# Designing a minibinder for a purine catabolism regulatory protein-like target

The target is a Lachnospiraceae protein of the purine catabolism regulatory protein-like family, possibly a single domain of it.

Target sequence: MAYTVKQLLESKQFPDMRLVICKENLNQEIKGIRIIEIEDMERYLTGGELLLTNMKVYFGETEREFRKHLNELEKKQVSGFIIKQHPDMVQKVNYYDILLKFCSERNIPVIEISEDEYYWGIIKYVILQIYDENIARLIYFKLTHDNISNMLLDGENFEDPTKNILFLLSSMIGNPVALYYSNLTCCASTTQDLSDFVFEKNVEKYKPDIVTRFEYKKQRKEHTQYITKIHVLGRTEIYLVVTEVNMPLTILDYMALENAVFTLQYSFMGTYAQNQIEKKYQRDIGYSLLNGLYGR

Starting binder: MSLAELLFYALQLLEFYGGDDKPFDFYFKTFTKLLDKLTPKEILEALKKFQKYAEKNKDNKKFNEIFEKAKKKAKEKLKEKEKQ

Predicted starting complex, target first:
Amino acid sequence: MAYTVKQLLESKQFPDMRLVICKENLNQEIKGIRIIEIEDMERYLTGGELLLTNMKVYFGETEREFRKHLNELEKKQVSGFIIKQHPDMVQKVNYYDILLKFCSERNIPVIEISEDEYYWGIIKYVILQIYDENIARLIYFKLTHDNISNMLLDGENFEDPTKNILFLLSSMIGNPVALYYSNLTCCASTTQDLSDFVFEKNVEKYKPDIVTRFEYKKQRKEHTQYITKIHVLGRTEIYLVVTEVNMPLTILDYMALENAVFTLQYSFMGTYAQNQIEKKYQRDIGYSLLNGLYGR
Amino acid sequence: MSLAELLFYALQLLEFYGGDDKPFDFYFKTFTKLLDKLTPKEILEALKKFQKYAEKNKDNKKFNEIFEKAKKKAKEKLKEKEKQ
């Protein structure tokens, strides 16, 4: 069964989504969904993808360079663009106007979303519409792995990647997250509440309806909380806590959580343990193949 | 991400989870569902990649057991698709 841009727009899931370009080509099948992560993203598309971007990846390119990318994306028969309403930014090239004109001439749908809407909610929803649950889990696991692990490699914002990993995870799952040291003092949080963590009397072991190597606990305060340990070499253990303030966790959210736990373990571990886990992580979950994905 | 790339990624997860019965069964089912969505040509290309990867890992007994199981399933699906 094909899932289309029209069906996405007619859903009640994203009220701030607004079609800007092309009412005539909305029955095009969405064959995938991707964030434009690099300026030559077209090299990594298989065709028919719905693309999300805030245009920042193109900053610094000339108009000619940008139009070349748009032509390549058209050759991949992209099903449309979702553009996050961007802040006012002074750029020599008006990438958004060029995109709108290009898409208008070619009947490629362009959808705007507000700054309050975030990509990961749309991505999860669309993946679940176009794939069965098992394949959706695999796709989302890979997608979140690539995005979260890149927080360790990207030097742009890194004095401390821990906060960036937490904010990305929070945006992926739509709920606040925090880290606590073994003495329960706050290490980092996506909110301004830095108070000590408290285990409630109702805390219990929890097994999510997924397969995981991580142990979870569940407790109820004002909101339900999920707690998992991040094992750091030596005796230091850190708790990752998700608080269901905004929405319940879904099956795909555990994929993002597992990637975050793995990435945080890597970030916190000593040299020897990091080397052993890095070798296993690269070998067992495809890091060694990552060198080939961008060139093949 | 192509379906063929996902198939290969599923194989790596099978190796990663190969010692845990529930994870293995889940990802093997996912691998099987991916095969159902591939064309015979895509399955043949995937089998060629699997063979090259197996040659690099021929001393890994756990991998070889998992790889042979995955290869057998892929060949079964290829035969089914060629019959219609």

Every complex here is modeled, and every binding outcome is a prediction rather than a measurement.

## L13 to A, T30 to V

Problem: How is predicted binding affected by swapping the binder's L to A at position 13 and T to V at 30?

Solution: It isn't, really, so the starting binder remains the working design. On the first helix, L13 rests against target F141, while the smaller alanine only grazes target L138. On the second, T30 meets target N134, I135 and L138, while valine just brushes N134 and L138. The binder shifts, and new contacts from its L6, A10 and Q12 may offset the losses.

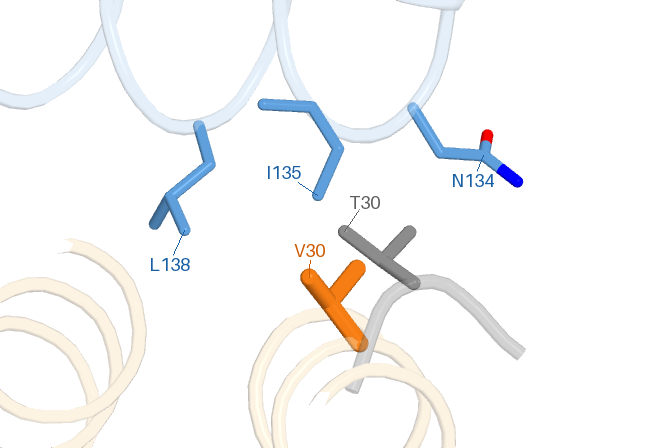
T to V at 30 near target N134, I135 and L138, with the old side chain gray, the new one orange and the target's residues blue. Throughout, dashed lines are the polar contacts of just the one model drawn; the text follows the consensus of the predictions, so the two can differ.

## F8 to Y, Y9 to P, K37 to N

Problem: Does the variant with F to Y at position 8, Y to P at 9 and K to N at 37 gain or lose affinity?

Solution: It loses predicted affinity and has no reliable pose. Binder F8 has no stable contact, but Y9 lies against target L138, F141 and K142, and K37 against target I135. Proline is the likeliest culprit, since it removes that ring and tends to break helices.

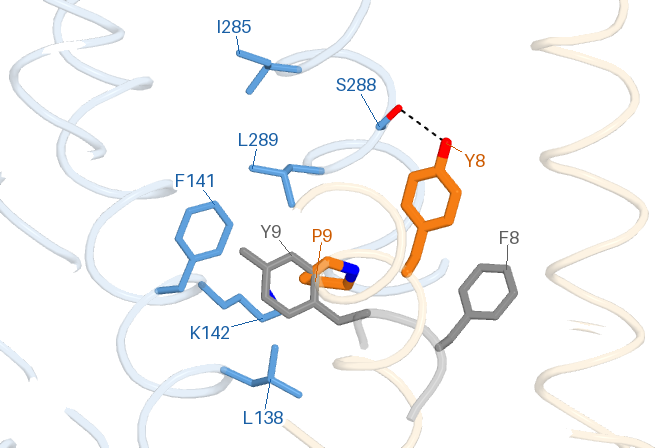
Y to P at 9 and F to Y at 8, with target L138, F141 and K142.

## L6 to K, F16 to M, K22 to E

Problem: Gain, loss or no change from L to K at position 6, F to M at 16 and K to E at 22?

Solution: A large predicted loss, with no dependable placement. Binder L6 sits on target L138 and I139, a greasy patch that probably suits lysine poorly. Binder F16 leans on target R213 and hydrogen-bonds to it through the backbone, while K22 has no regular partner. The blame can't be divided.

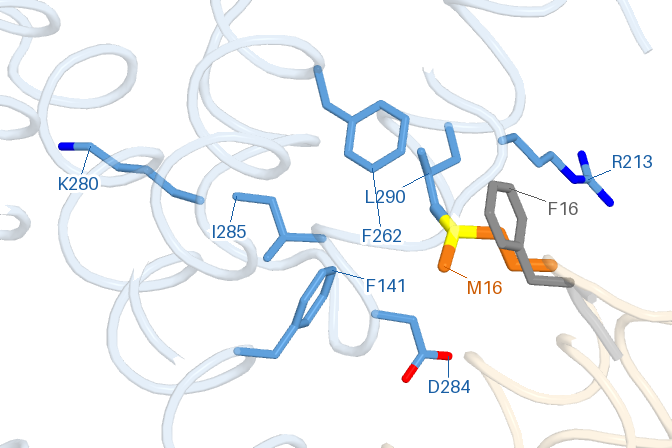
F to M at 16, with target residues including F141, R213 and F262.

## T30 to V

Problem: What does T to V at position 30 do to binding on its own?

Solution: It weakens predicted binding, and the pose becomes uncertain. Valine is about threonine's size but lacks the hydroxyl. The old contacts with target N134, I135 and L138 don't explain why that matters here.

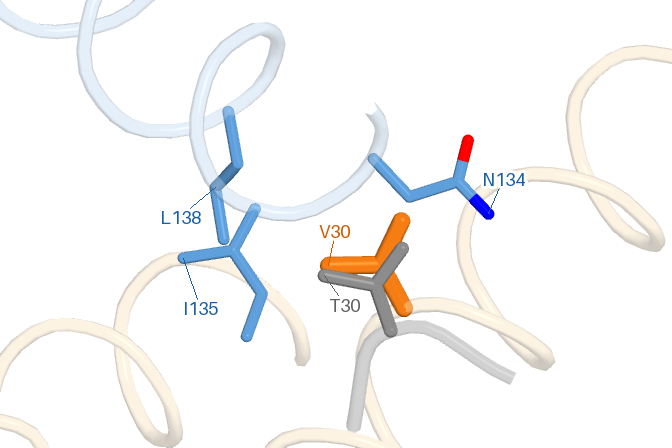
T to V at 30, beside target N134, I135 and L138.

## M1 to S

Problem: True or false: M to S at position 1 would cost the binder some binding.

Solution: True, binding is predicted to drop, and no trustworthy pose emerges. At the binder's tip, methionine lies against target K142. Serine may be too short to replace that contact.

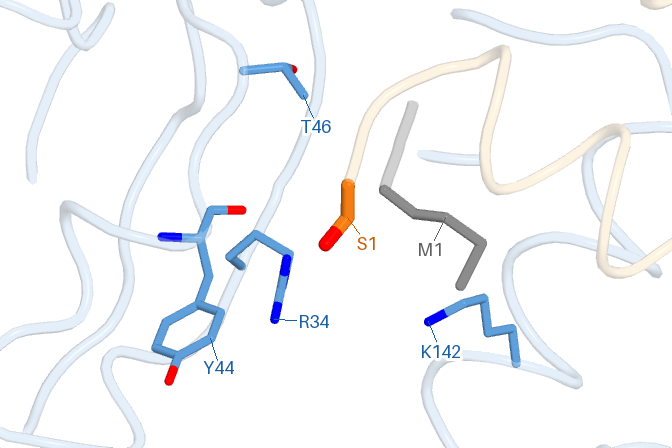
M to S at 1, with target R34, Y44, T46 and K142.

## A4 to S, T30 to V, Y53 to E

Problem: How is binding affected by A to S at position 4, T to V at 30 and Y to E at 53?

Solution: Very negatively, the prediction says, and the pose is unresolved. Only T30 has steady target contacts to lose. Serine at 4 and glutamate at 53 might unsettle the binder's own helices, but that is conjecture.

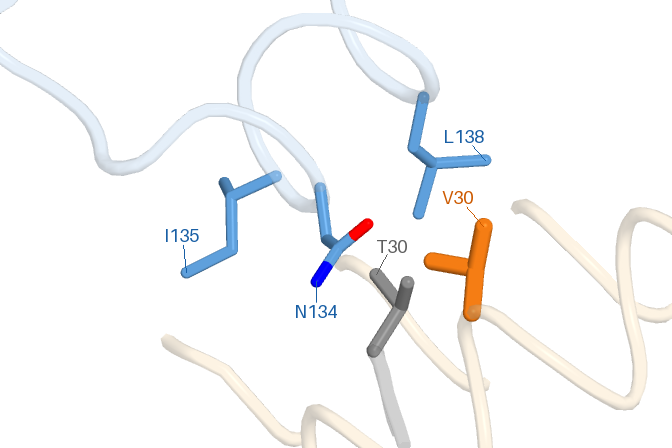
T to V at 30, shown with target N134, I135 and L138.

## L3 to Y

Problem: Does the variant with L to Y at position 3 gain or lose affinity?

Solution: It gains a great deal of predicted affinity and becomes the working design. Leucine, early in the first helix, has no lasting contact, whereas tyrosine reaches target Y131 and I135. Its broad ring probably extends the hydrophobic interface. Binder Y27 also settles against target L138, and binder K33 against target N134.

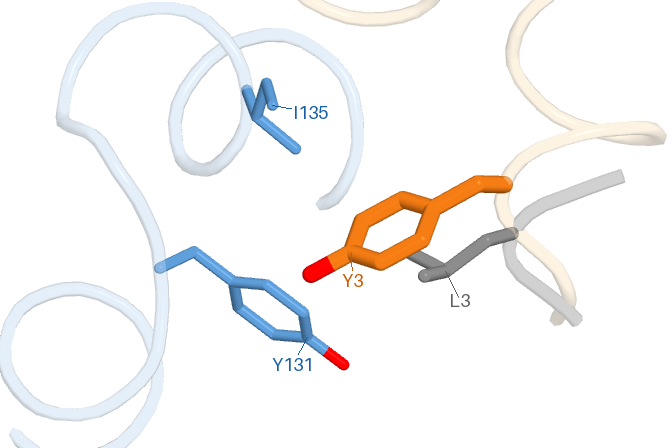
L to Y at 3, with target Y131 and I135.

## M1 to K, K22 to Y, F26 to I

Problem: Gain, loss or no change from M to K at position 1, K to Y at 22 and F to I at 26?

Solution: A steep predicted loss, without a credible pose. Binder K22 has no steady contact, but the F26 ring touches target N134, R137 and V211, a span isoleucine may not cover. Lysine at 1 could also repel target K142.

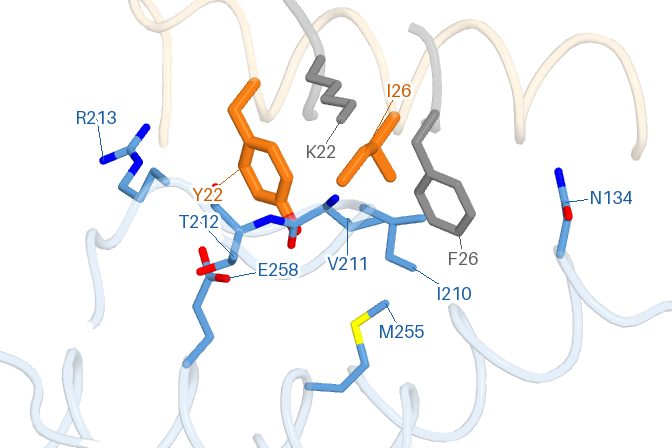
K to Y at 22 and F to I at 26, laid onto the earlier design's pose near target N134, V211 and R213.

## Q12 to N, L13 to Y, K29 to G

Problem: What do Q to N at position 12, L to Y at 13 and K to G at 29 do to binding?

Solution: They weaken predicted binding sharply, despite new contacts. Binder N12 hydrogen-bonds to the backbone of target L289, and Y13 adds target L138 to its F141 contact. On the second helix, position 29 stops grazing target N134, T30 loses target L138, and K33 loses N134. Glycine may loosen that helix, or tyrosine may crowd it away.

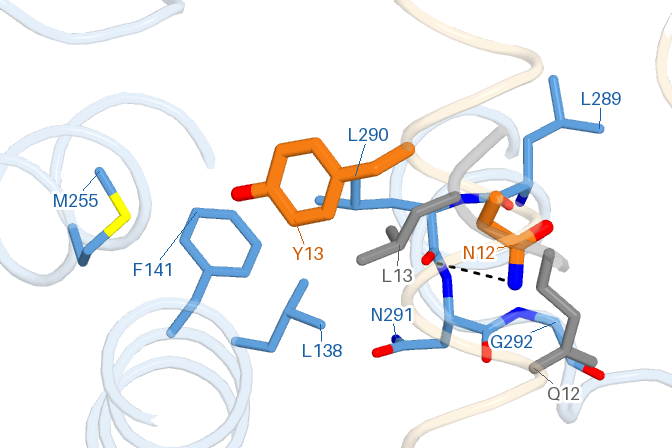
L to Y at 13 and Q to N at 12, with target L138, F141 and L289.

## P23 to L, F26 to Y, K33 to Q

Problem: True or false: P to L at position 23, F to Y at 26 and K to Q at 33 would cost the binder some binding.

Solution: False; it gains predicted binding, and all three second-helix swaps join the working design. Proline only skims the target's loop, while leucine nestles against its V211, T212 and R213. Tyrosine offers a hydroxyl and hydrogen-bonds to target R137. Glutamine trades a salt bridge with target D132 for a hydrogen bond to target N134, and binder K37 takes over the bridge. No one swap can claim the credit.

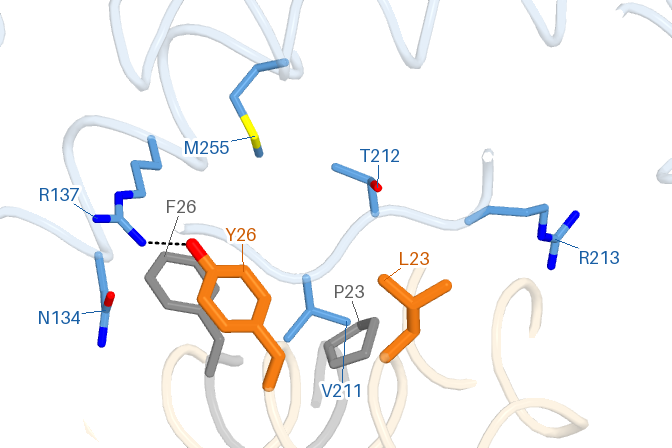
F to Y at 26 and P to L at 23, with target N134, R137, V211, T212 and R213.

## L23 to D

Problem: How is binding affected by L to D at position 23?

Solution: Negatively, by a wide predicted margin. Aspartate still touches target V211 and forms a salt bridge with target R213, but gives up leucine's packing on T212 and R213. The pose moves, separating binder Y27 from target L138 and binder K37 from target D132. Nonpolar contact seems worth more here than a charge pair.

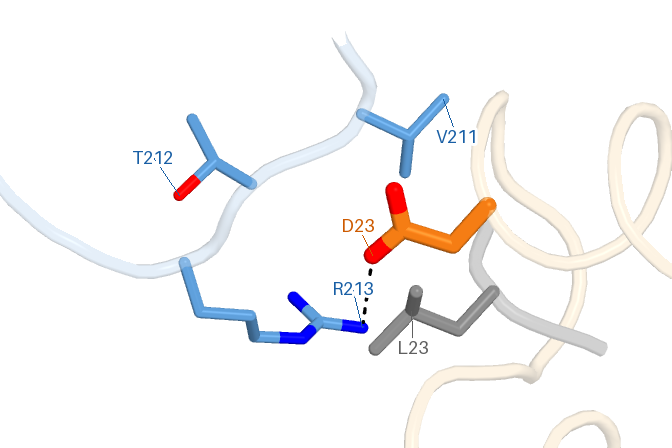
L to D at 23, with target V211, T212 and R213.

## G19 to D, T30 to V

Problem: Does the variant with G to D at position 19 and T to V at 30 gain or lose affinity?

Solution: It gains predicted affinity, and both swaps are carried forward. In the loop between the first two helices, glycine has no steady partner, while aspartate forms a salt bridge with target R213, this time with binder L23 intact. Valine keeps threonine's contacts with target N134 and L138. The pose shifts, adding hydrogen bonds from binder Y26 to target N134 and from binder Y27 to the target's V211 backbone. Valine alone hurt the starting binder, so the bridge is a plausible source of the gain, though the background has changed too.

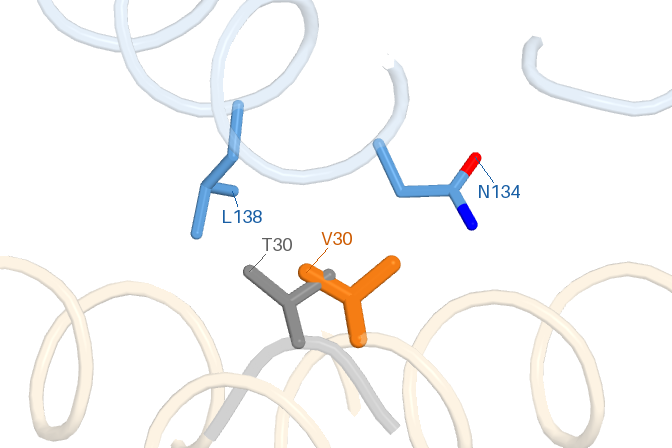
T to V at 30, next to target N134 and L138.

## Q12 to R, F31 to I, N57 to Y

Problem: Gain, loss or no change from Q to R at position 12, F to I at 31 and N to Y at 57?

Solution: A predicted loss. None of these positions holds on to the target before or after, so the effect looks indirect. Binder A10 gains target L138, but binder Y3 loses target I135, and binder Y27 loses target F141 and its bond to V211.

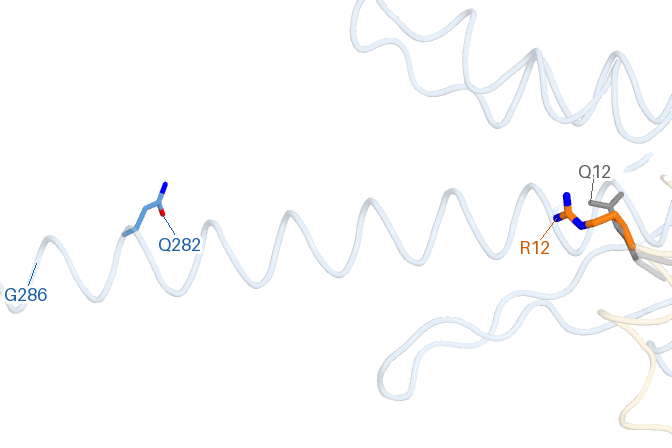
Q to R at 12, with target Q282 and G286.

## K29 to E, P40 to A

Problem: What do K to E at position 29 and P to A at 40 do to binding?

Solution: Nothing notable; predicted binding holds steady, and the working design stays. Binder K29 only brushes target N134, and glutamate makes no stable contact. Position 40, on the third helix, is outside the interface either way.

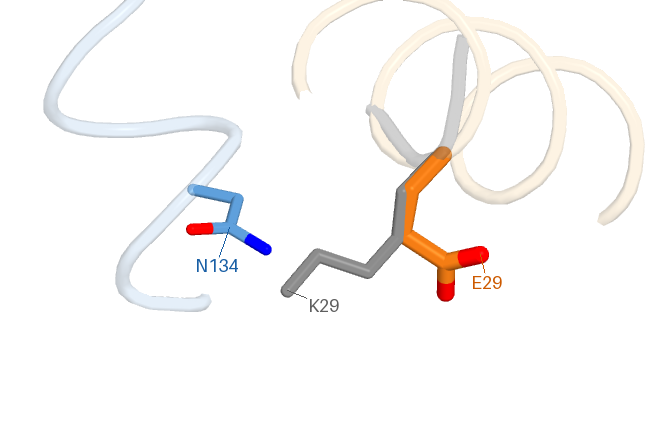
K to E at 29, with target N134.

## L13 to M, L34 to F

Problem: True or false: L to M at position 13 and L to F at 34 would cost the binder some binding.

Solution: True, much predicted binding is lost. Methionine keeps target F141 and phenylalanine keeps target I135, and both now reach target L138. The extra bulk may be what shifts the pose, costing the contacts of binder M1 with target K142 and binder Y3 with target I135, along with Y26's packing on target N134.

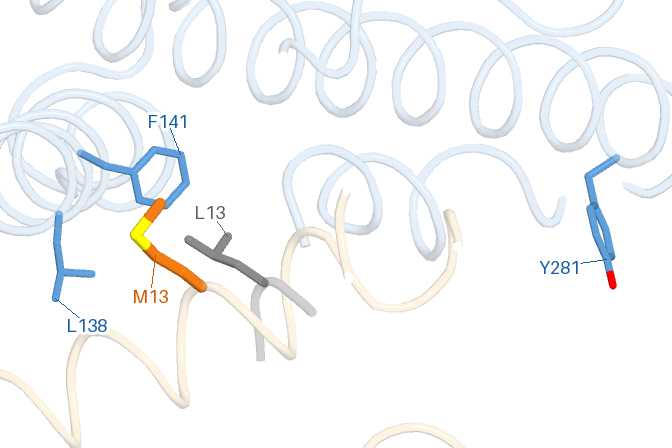
L to M at 13, with target L138, F141 and Y281.

## What this target wants

The best design carries Y3, D19, L23, Y26, V30 and Q33. It has a confidently modeled interface and is predicted to bind far better than the starting binder.

Final binder: MSYAELLFYALQLLEFYGDDDKLFDYYFKVFTQLLDKLTPKEILEALKKFQKYAEKNKDNKKFNEIFEKAKKKAKEKLKEKEKQ

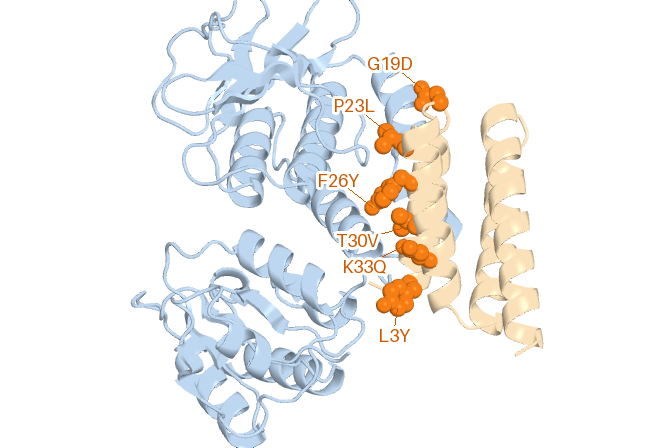
The final complex, with the target pale blue, the binder pale orange and side chains that differ from the start as orange spheres.

The predictions favor hydrophobic coverage of the target's helical face, from I135 to K142. Binder M1, L6, Y9, L13, V30 and L34 supply it, and tyrosine at 3, the clearest single gain, extends it to target Y131.

At the target's I210 to R213 loop, they favor a nonpolar leucine at binder position 23, with aspartate at 19 to pair with R213. Binder F16, Y17 and Y27 add rings and hydrogen bonds nearby. Target N134 suits neutral hydrogen-bonding partners, binder Y26 and Q33, while target D132 pairs with binder K37.

The predictions argue against aspartate at 23 and serine at 1. Less certainly, since these came in combinations, they disfavor charge at 6, proline at 9, glycine at 29, losing the ring at 26, and bulkier or longer side chains at 13 and 34. Valine at 30 appears to depend on its surroundings, and extra contacts are no guarantee of a predicted gain when established ones are displaced.